Minibinder variants against a bacterial integron gene cassette protein

The binder covered a patch of β-sheet on a bacterial integron gene cassette protein, along with the loops around it. A tryptophan lay at the heart of this surface, bordered by a pair of glutamates, a loop bearing leucines and basic residues, and another loop with an alanine-proline-histidine stretch.

Target sequence: MNMQLLQDIVEREFPDIISSTVLGEVNELRIFLNDGSFMDVWLSLKLNGRYSYHWERRALDNTVYRHDNAPHLKWQSVSTFPKHYHDGSEGNVTASYISDDPEMAVREFLLFVRETVTLRNE

Starting binder sequence: SRQERHVATFRRILETVAAAYGGQVSEDMILMGVEEFETIVYQRGPGVTLSSISDETIERIPVYFDEEDQRAILALFREARAAE

Co-folded model of the target and the binder:
């Protein structure tokens, strides 16, 4: 499992938006961002292919963004189920097209973060 | 072992929440929550007590459950902790 690899990748490729990173107890990487928000990356050790990429912004603007494939039955109508995307709030759920490869997915989501923060500051 | 009993207790809590909220929580979500709790319990060692596990720790475990589920899980965990 590659949480240290992911940590190395994000610190190397996104130093412009990242303030620090911490490895968590449960195969989790927390990425603290310069604007005071954070992203939690979680990869299941027991359920191969299960993941969560959560961008936490509630303290800043009361929003959250998360790609995950936890098969909560209330999302079974989403076209990409079990993959789904919480777009701005927990209850606003749409299709998720993020890569199933964690290295690709983390890059994709951090690119979204970089773009989103840049546009909002302009 | 004590660790095994704690994990079994937490699994029962998740199953109770799934049943109480209309069965919207899948078996895979229960297993995801159990995995996170199991990791915490085993990292703390064989002497771990439920009393030593904070509300904040539990609140973070069901990151993949909605807010209703998280509140219910915490309430049931507080009951289990008090009974210890």
């Amino acid at each position: 499992m590659n949480m240290q690899l992911l940590q190395d990748i994000v610190e190397r490729e996104f130093p412009d938006i990242i303030s620090s990173t911490v490895l968590g107890e449960v195969n989790e990487l927390r990425i603290f961002l310069n604007d005071g928000s954070f992203m939690d990356v979680w990869l299941s050790l027991k359920l191969n292919g299960r993941y969560s990429y959560h961008w936490e912004r509630r303290a800043l603007d009361n929003t959250v963004y998360r790609h995950d494939n936890a098969p909560h039955l209330k999302w079974q109508s989403v076209s990409t189920f079990p993959k789904h995307y919480h777009d701005g709030s927990e209850g606003n759920v749409t299709a998720s097209y993020i890569s199933d490869d964690p290295e690709m997915a983390v890059r994709e989501f951090l690119l979204f973060v970089r773009e989103t923060v840049t546009l909002r500051n302009e | 072992s004590r660790q095994e009993r704690h994990v079994a207790t937490f699994r029962r809590i998740l199953e109770t929440v799934a049943a109480a909220y209309g069965g919207q929580v899948s078996e895979d979500m229960i297993l995801m929550g159990v995995e996170e709790f199991e990791t915490i319990v085993y990292q703390r060692g064989p002497g771990v007590t439920l009393s030593s596990i904070s509300d904040e720790t539990i609140e973070r475990i069901p990151v993949y459950f909605d807010e209703e589920d998280q509140r219910a899980i915490l309430a049931l965990f507080r009951e289990a902790r008090a009974a210890e």

The 84-residue minibinder met this surface mainly through helix 2, with further contacts from the preceding loop, helix 3 and the loop after it. All structures and effects on binding were computed, not measured. Each round introduced one or more mutations into the template, meaning the best design up to that point.

Round 1. E35Y replaced a helix 2 glutamate that hydrogen-bonded to the target's S44 and to the backbone of L45 and K46. The variant was predicted to bind more loosely than the template and was dropped. It could not be placed reliably on the target. A carboxylate can accept several hydrogen bonds from a loop at once, which a bulky tyrosine probably could not reproduce.

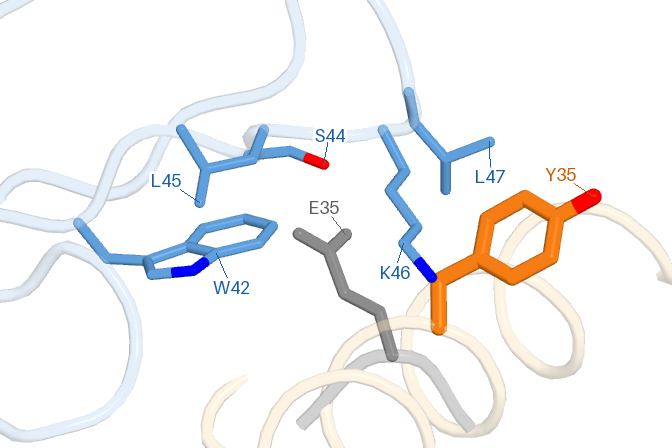
E35Y is shown near target W42 and S44 to L47, with the old side chain gray, the new one orange and target residues blue. The close-ups each come from a single predicted structure, whose polar contacts are dashed; the text counts only contacts that most of the models share.

Round 2. E36R reversed the charge of a helix 2 residue that rested against target V26. It was predicted to outperform the template by a wide margin and became the new template. The arginine formed a salt bridge with target E28 and lay against W42, while binder Y64 lost its contacts with target W42 and S52. The likely explanation was that an acid near the target's acidic edge had given way to a complementary charge on a long side chain.

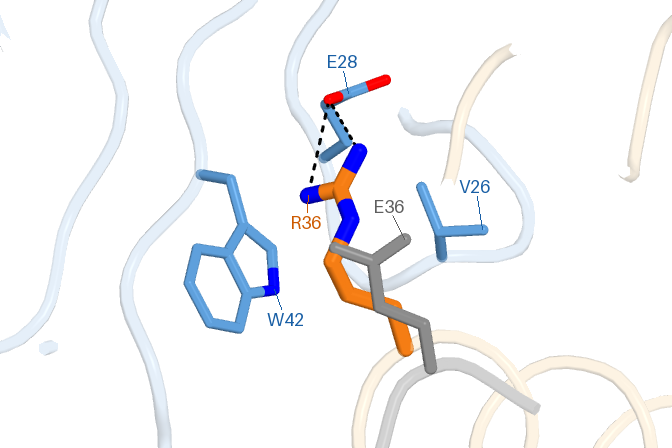
E36R is shown with target V26, E28 and W42.

Round 3. S26V/E35R/Y64H changed a loop serine hydrogen-bonded to the backbone of target P71, the glutamate holding the target's S44 to K46 loop, and a loop tyrosine touching target A70. After these mutations, predicted affinity was far lower, and the template was kept. No dependable pose emerged. Lost hydrogen bonds and a positive charge near target K46 were plausible causes, though their effects could not be separated.

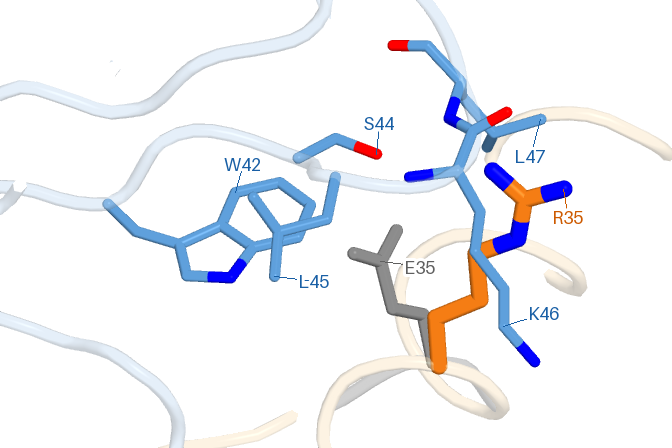
E35R is shown near target W42 and S44 to L47, with the variant laid onto the template's pose.

Round 4. L31G removed a helix 2 side chain that leaned on target L47. Modelled binding was looser than the template's, so the leucine stayed. Glycine hardly reached L47, and binder S26 lost its hydrogen bond to the backbone of target P71. The cost probably reflected the missing hydrophobic contact, perhaps along with glycine's tendency to destabilize helices.

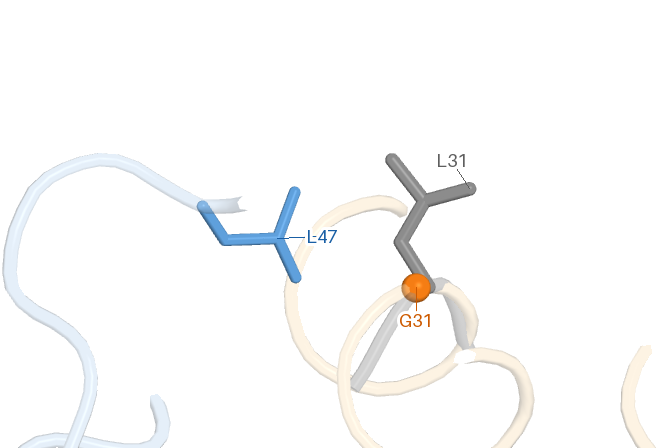
L31G is shown beside target L47.

Round 5. E35L/R44Y/V63A altered the glutamate bound to the target's S44 to K46 loop, a helix 2 arginine paired with target E25, and a loop valine whose backbone hydrogen-bonded to target R66. The set was predicted to underperform the template badly and was discarded. Its position on the target was too uncertain to give contacts. Leucine's side chain cannot hydrogen-bond, which made E35L a suspect, but the other mutations may have contributed.

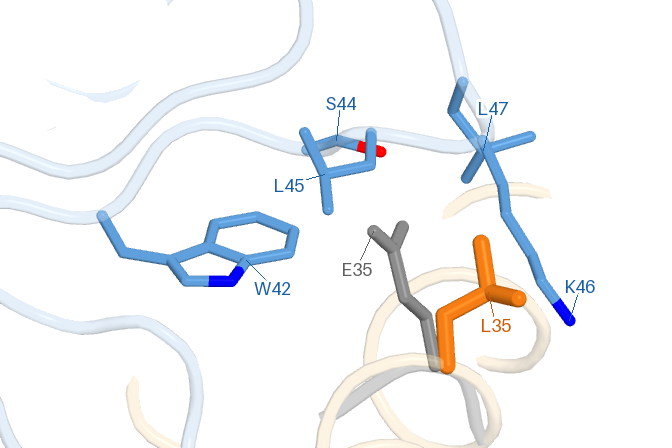
E35L is shown near target W42 and S44 to L47, with the variant superimposed on the template's pose.

Round 6. M32L exchanged a helix 2 methionine nestled among target W42, L47, R50 and A70. Predicted affinity was much lower afterwards, and methionine was retained. Leucine touched the same residues, so those contacts alone did not explain the loss, although binder M29 came away from target A70 and P71. The site may have needed methionine's slender, flexible shape.

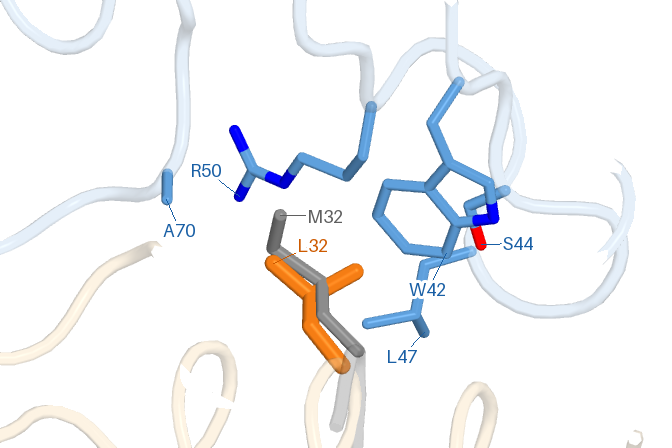
M32L is shown among target W42, S44, L47, R50 and A70.

Round 7. D69E lengthened a helix 4 aspartate that had no lasting contact with the target. The variant was predicted to bind more tightly than the template and took its place. The glutamate lay against target H72 and hydrogen-bonded to it, and binder Q24 gained contacts with target H72 and L73. One extra methylene apparently brought the carboxylate within reach of the histidine.

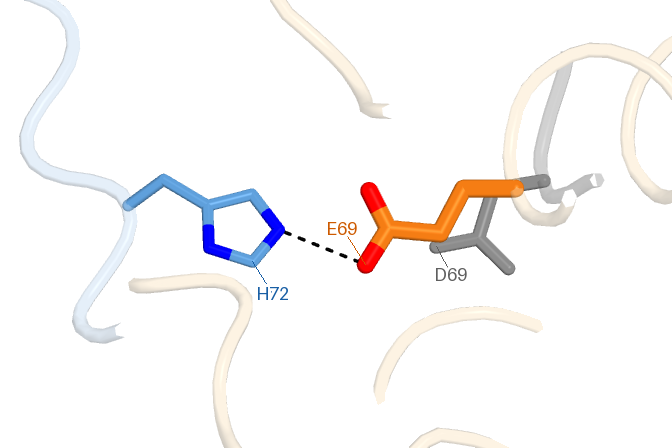
D69E is shown beside target H72.

Round 8. M29R/Y64S/D66W replaced a helix 2 methionine lying over target A70, P71 and H72, the tyrosine on target A70, and a loop aspartate paired with target K74. In the prediction it fell far short of the template, which was kept. The arginine hydrogen-bonded to H72 but left A70, the serine only grazed the target, and the tryptophan met K74 without a salt bridge. Binder Q24 also lost hydrogen bonds to target L73 and K74. Together the mutations probably disturbed the fit along this loop.

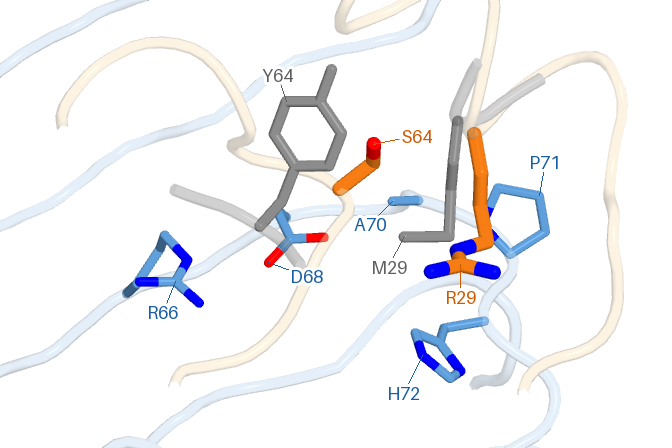
M29R and Y64S are shown with target R66, D68, A70, P71 and H72.

Round 9. Y64V put a smaller, branched residue in place of the tyrosine touching target A70. Computed affinity was about the same, and the template did not change. Valine kept A70 and added target D68, while binder Q24 and Q43 each lost a hydrogen bond to the target's backbone. The aromatic ring seemed dispensable here.

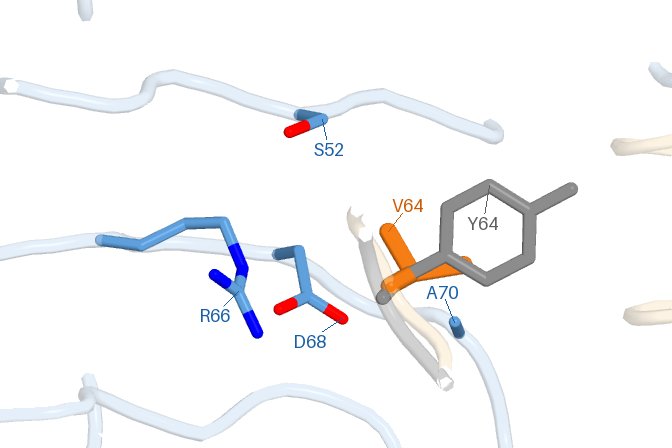
Y64V is shown with target S52, R66, D68 and A70.

Round 10. D28E extended a helix 2 aspartate that formed a salt bridge with target R50 and touched P71. Binding was predicted to be on par with the template, so aspartate stayed. The glutamate preserved both contacts and also reached target L47. Either acid could apparently supply the charge that R50 favored.

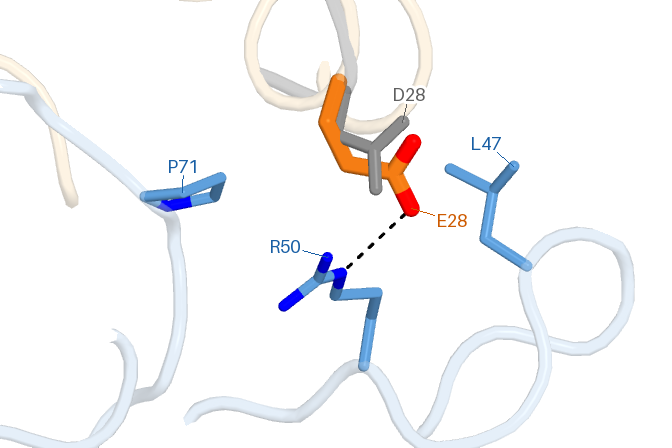
D28E is shown with target L47, R50 and P71.

Round 11. E38G removed a helix 2 glutamate paired with target K46. It roughly matched the template in the prediction and was not carried forward. Glycine made no persistent contact, while binder V63 and E67 picked up target H54 and E90, respectively. The salt bridge may have been worth little, as is common for pairs exposed to water, or the new contacts may have offset its loss.

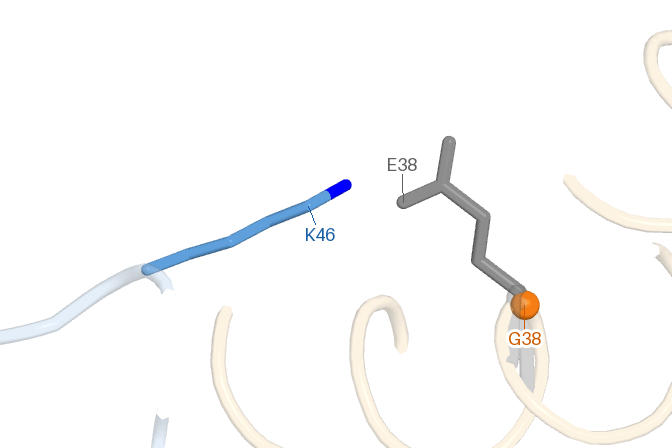
E38G is shown beside target K46.

Round 12. Q43R changed a helix 2 glutamine that touched target E25 and hydrogen-bonded to its backbone. After the mutation, predicted affinity was essentially unchanged, and the template stood. Arginine still touched E25 but bonded to the backbone of target G24 instead. No salt bridge formed, so the change probably amounted to trading one hydrogen bond for another.

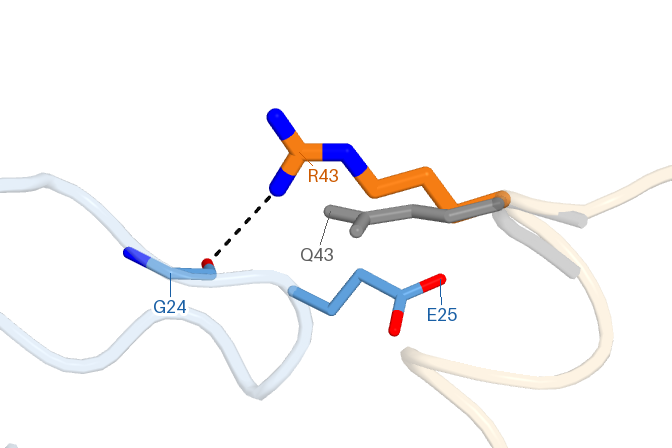
Q43R is shown with target G24 and E25.

Round 13. M32Y placed an aromatic ring where methionine sat among target W42, L47, R50 and A70. The variant was expected to bind far more loosely than the template and was dropped. Tyrosine kept only W42 and L47, and binder S26 lost its hold on target P71. Taken with M32L, this suggested a site that accommodated a flexible chain better than a branch or a ring.

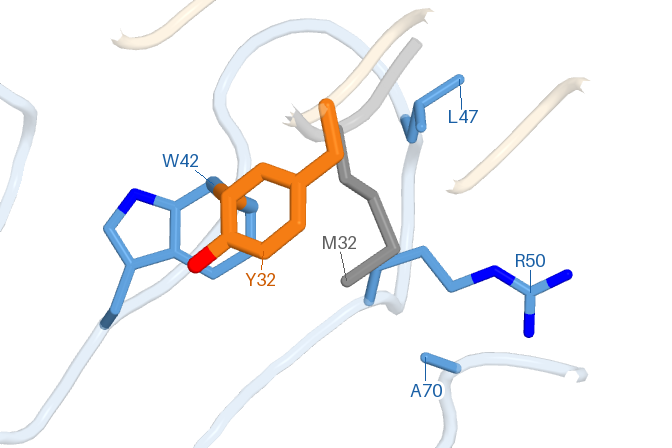
M32Y is shown among target W42, L47, R50 and A70.

Round 14. R36K substituted another base for the arginine that paired with target E28 and lay against V26 and W42. It was predicted to perform about as well as the template, which retained arginine. Lysine reproduced the salt bridge and both packing contacts, suggesting that a long, positive side chain mattered more than the guanidinium group itself.

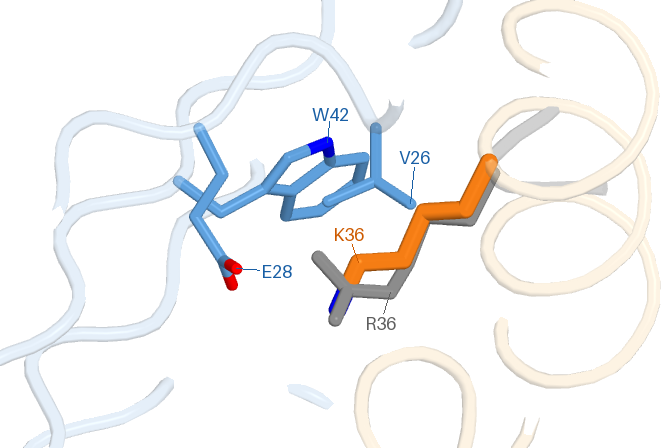
R36K is shown with target V26, E28 and W42.

Round 15. R36M put an uncharged chain in place of the same arginine, the partner of target E28, V26 and W42. Computed affinity was then much lower, and arginine stayed. Methionine still touched W42 but lost V26 and the salt bridge. Alongside the glutamate and lysine results, this pointed to positive charge as the main requirement at binder position 36.

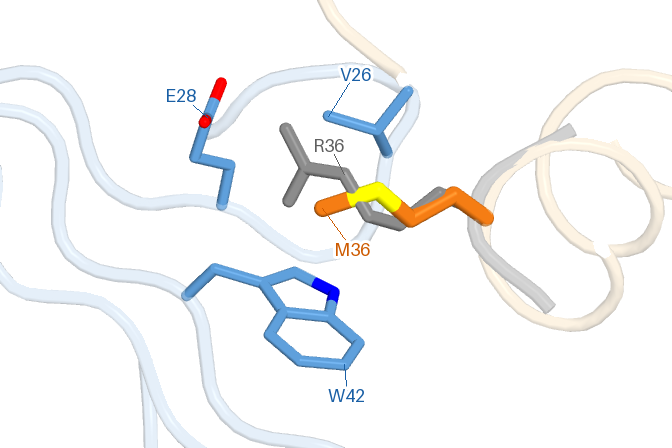
R36M is shown with target V26, E28 and W42.

Round 16. Y21S/I40L/Y64V changed a helix 1 tyrosine with no stable target contact, a helix 2 isoleucine on target E25 and V26, and the tyrosine on target A70. Modelled binding was tighter than the template's, and all three mutations were carried forward. Serine made no regular contact, leucine kept only E25, and valine touched target D68 and A70. Binder R44, I61 and E67 gained packing against target E25, V26 and E90, respectively. Y64V alone had made little difference, so the benefit probably involved one or both of the other mutations, perhaps through a small resettling of the helices.

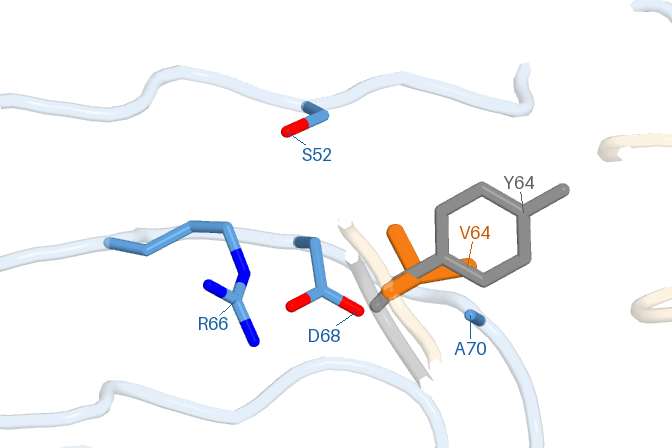
Y64V is shown near target S52, R66, D68 and A70.

Round 17. E38D shortened the helix 2 glutamate paired with target K46. It was predicted to roughly match the template and was not adopted. Aspartate maintained the salt bridge. Since glycine had also been tolerated, this position seemed to contribute little.

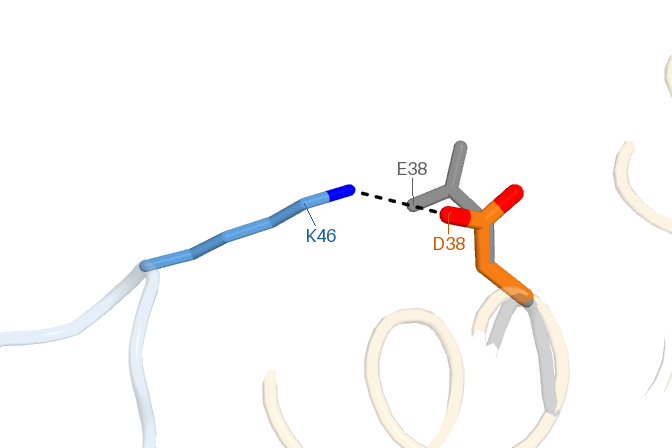
E38D is shown beside target K46.

Round 18. R44H replaced the helix 2 arginine that lay against target E25 and formed a salt bridge with it. Predicted affinity stayed about level, and the template was kept. Histidine only brushed E25, but binder T57 gained a hydrogen bond to that glutamate, which may have made up for the lost pairing.

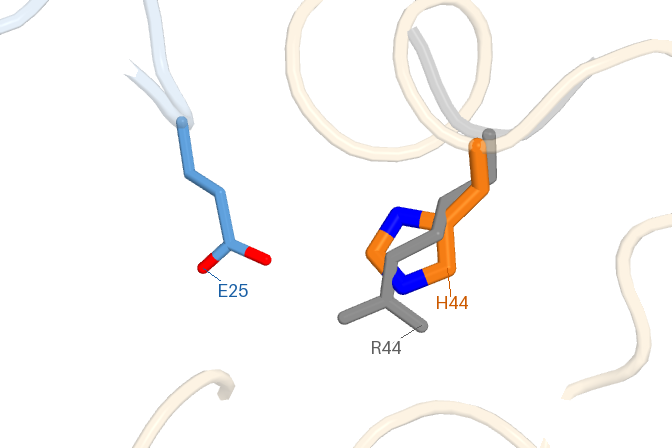
R44H is shown beside target E25.

Round 19. Q43R was tried again, now in a template where the glutamine touched target E25 without a hydrogen bond. Binding was expected to be on par with the template, so glutamine remained. Arginine simply rested against E25, again without a salt bridge. Being near an opposite charge was apparently not enough.

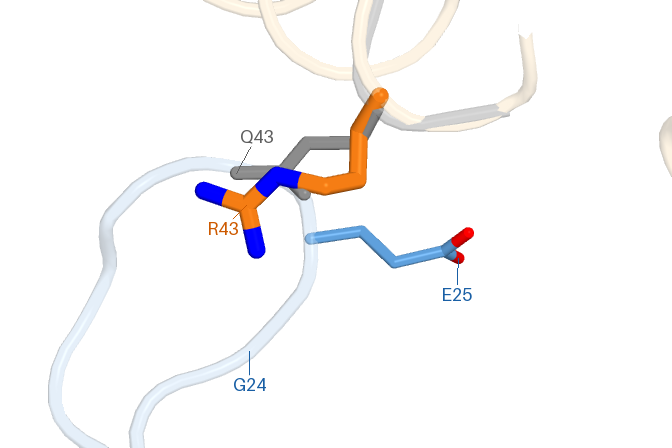
Q43R is shown near target G24 and E25.

The best design overall was the template from round 16, which carried Y21S/E36R/I40L/Y64V/D69E. It was predicted to bind far better than the starting design, and its interface was modelled with confidence.

Final binder sequence: SRQERHVATFRRILETVAAASGGQVSEDMILMGVERFETLVYQRGPGVTLSSISDETIERIPVVFDEEEQRAILALFREARAAE

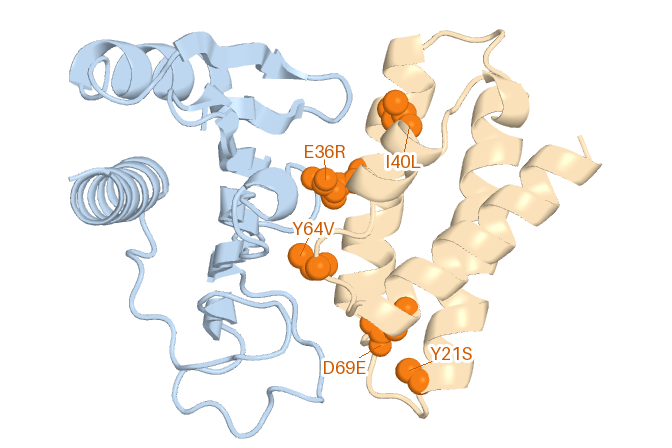
The whole final complex is shown with the target pale blue, the binder pale orange and the side chains that differ from the start as orange spheres.

The predictions favored a binder anchored by three helix 2 positions around target W42. Position 32 did best with methionine, position 35 with a glutamate hydrogen-bonded to the target's S44 to K46 loop, and position 36 with arginine or lysine paired with target E28. They also favored a leucine at binder position 31 against target L47, and a glutamate at position 69 long enough to reach target H72. Binder S21, L40 and V64 were favored as a set. Binder S26, M29 and D66 lined the target's A70 to K74 loop and looked worth preserving, although they were only mutated in combinations.

Binder positions 28, 38, 43, 44 and 64 tolerated the single mutations tried there, even where a salt bridge was lost. The changes to avoid, according to the predictions, were a branched or aromatic residue at 32, loss of the carboxylate at 35, an acidic or neutral residue at 36, and glycine at 31.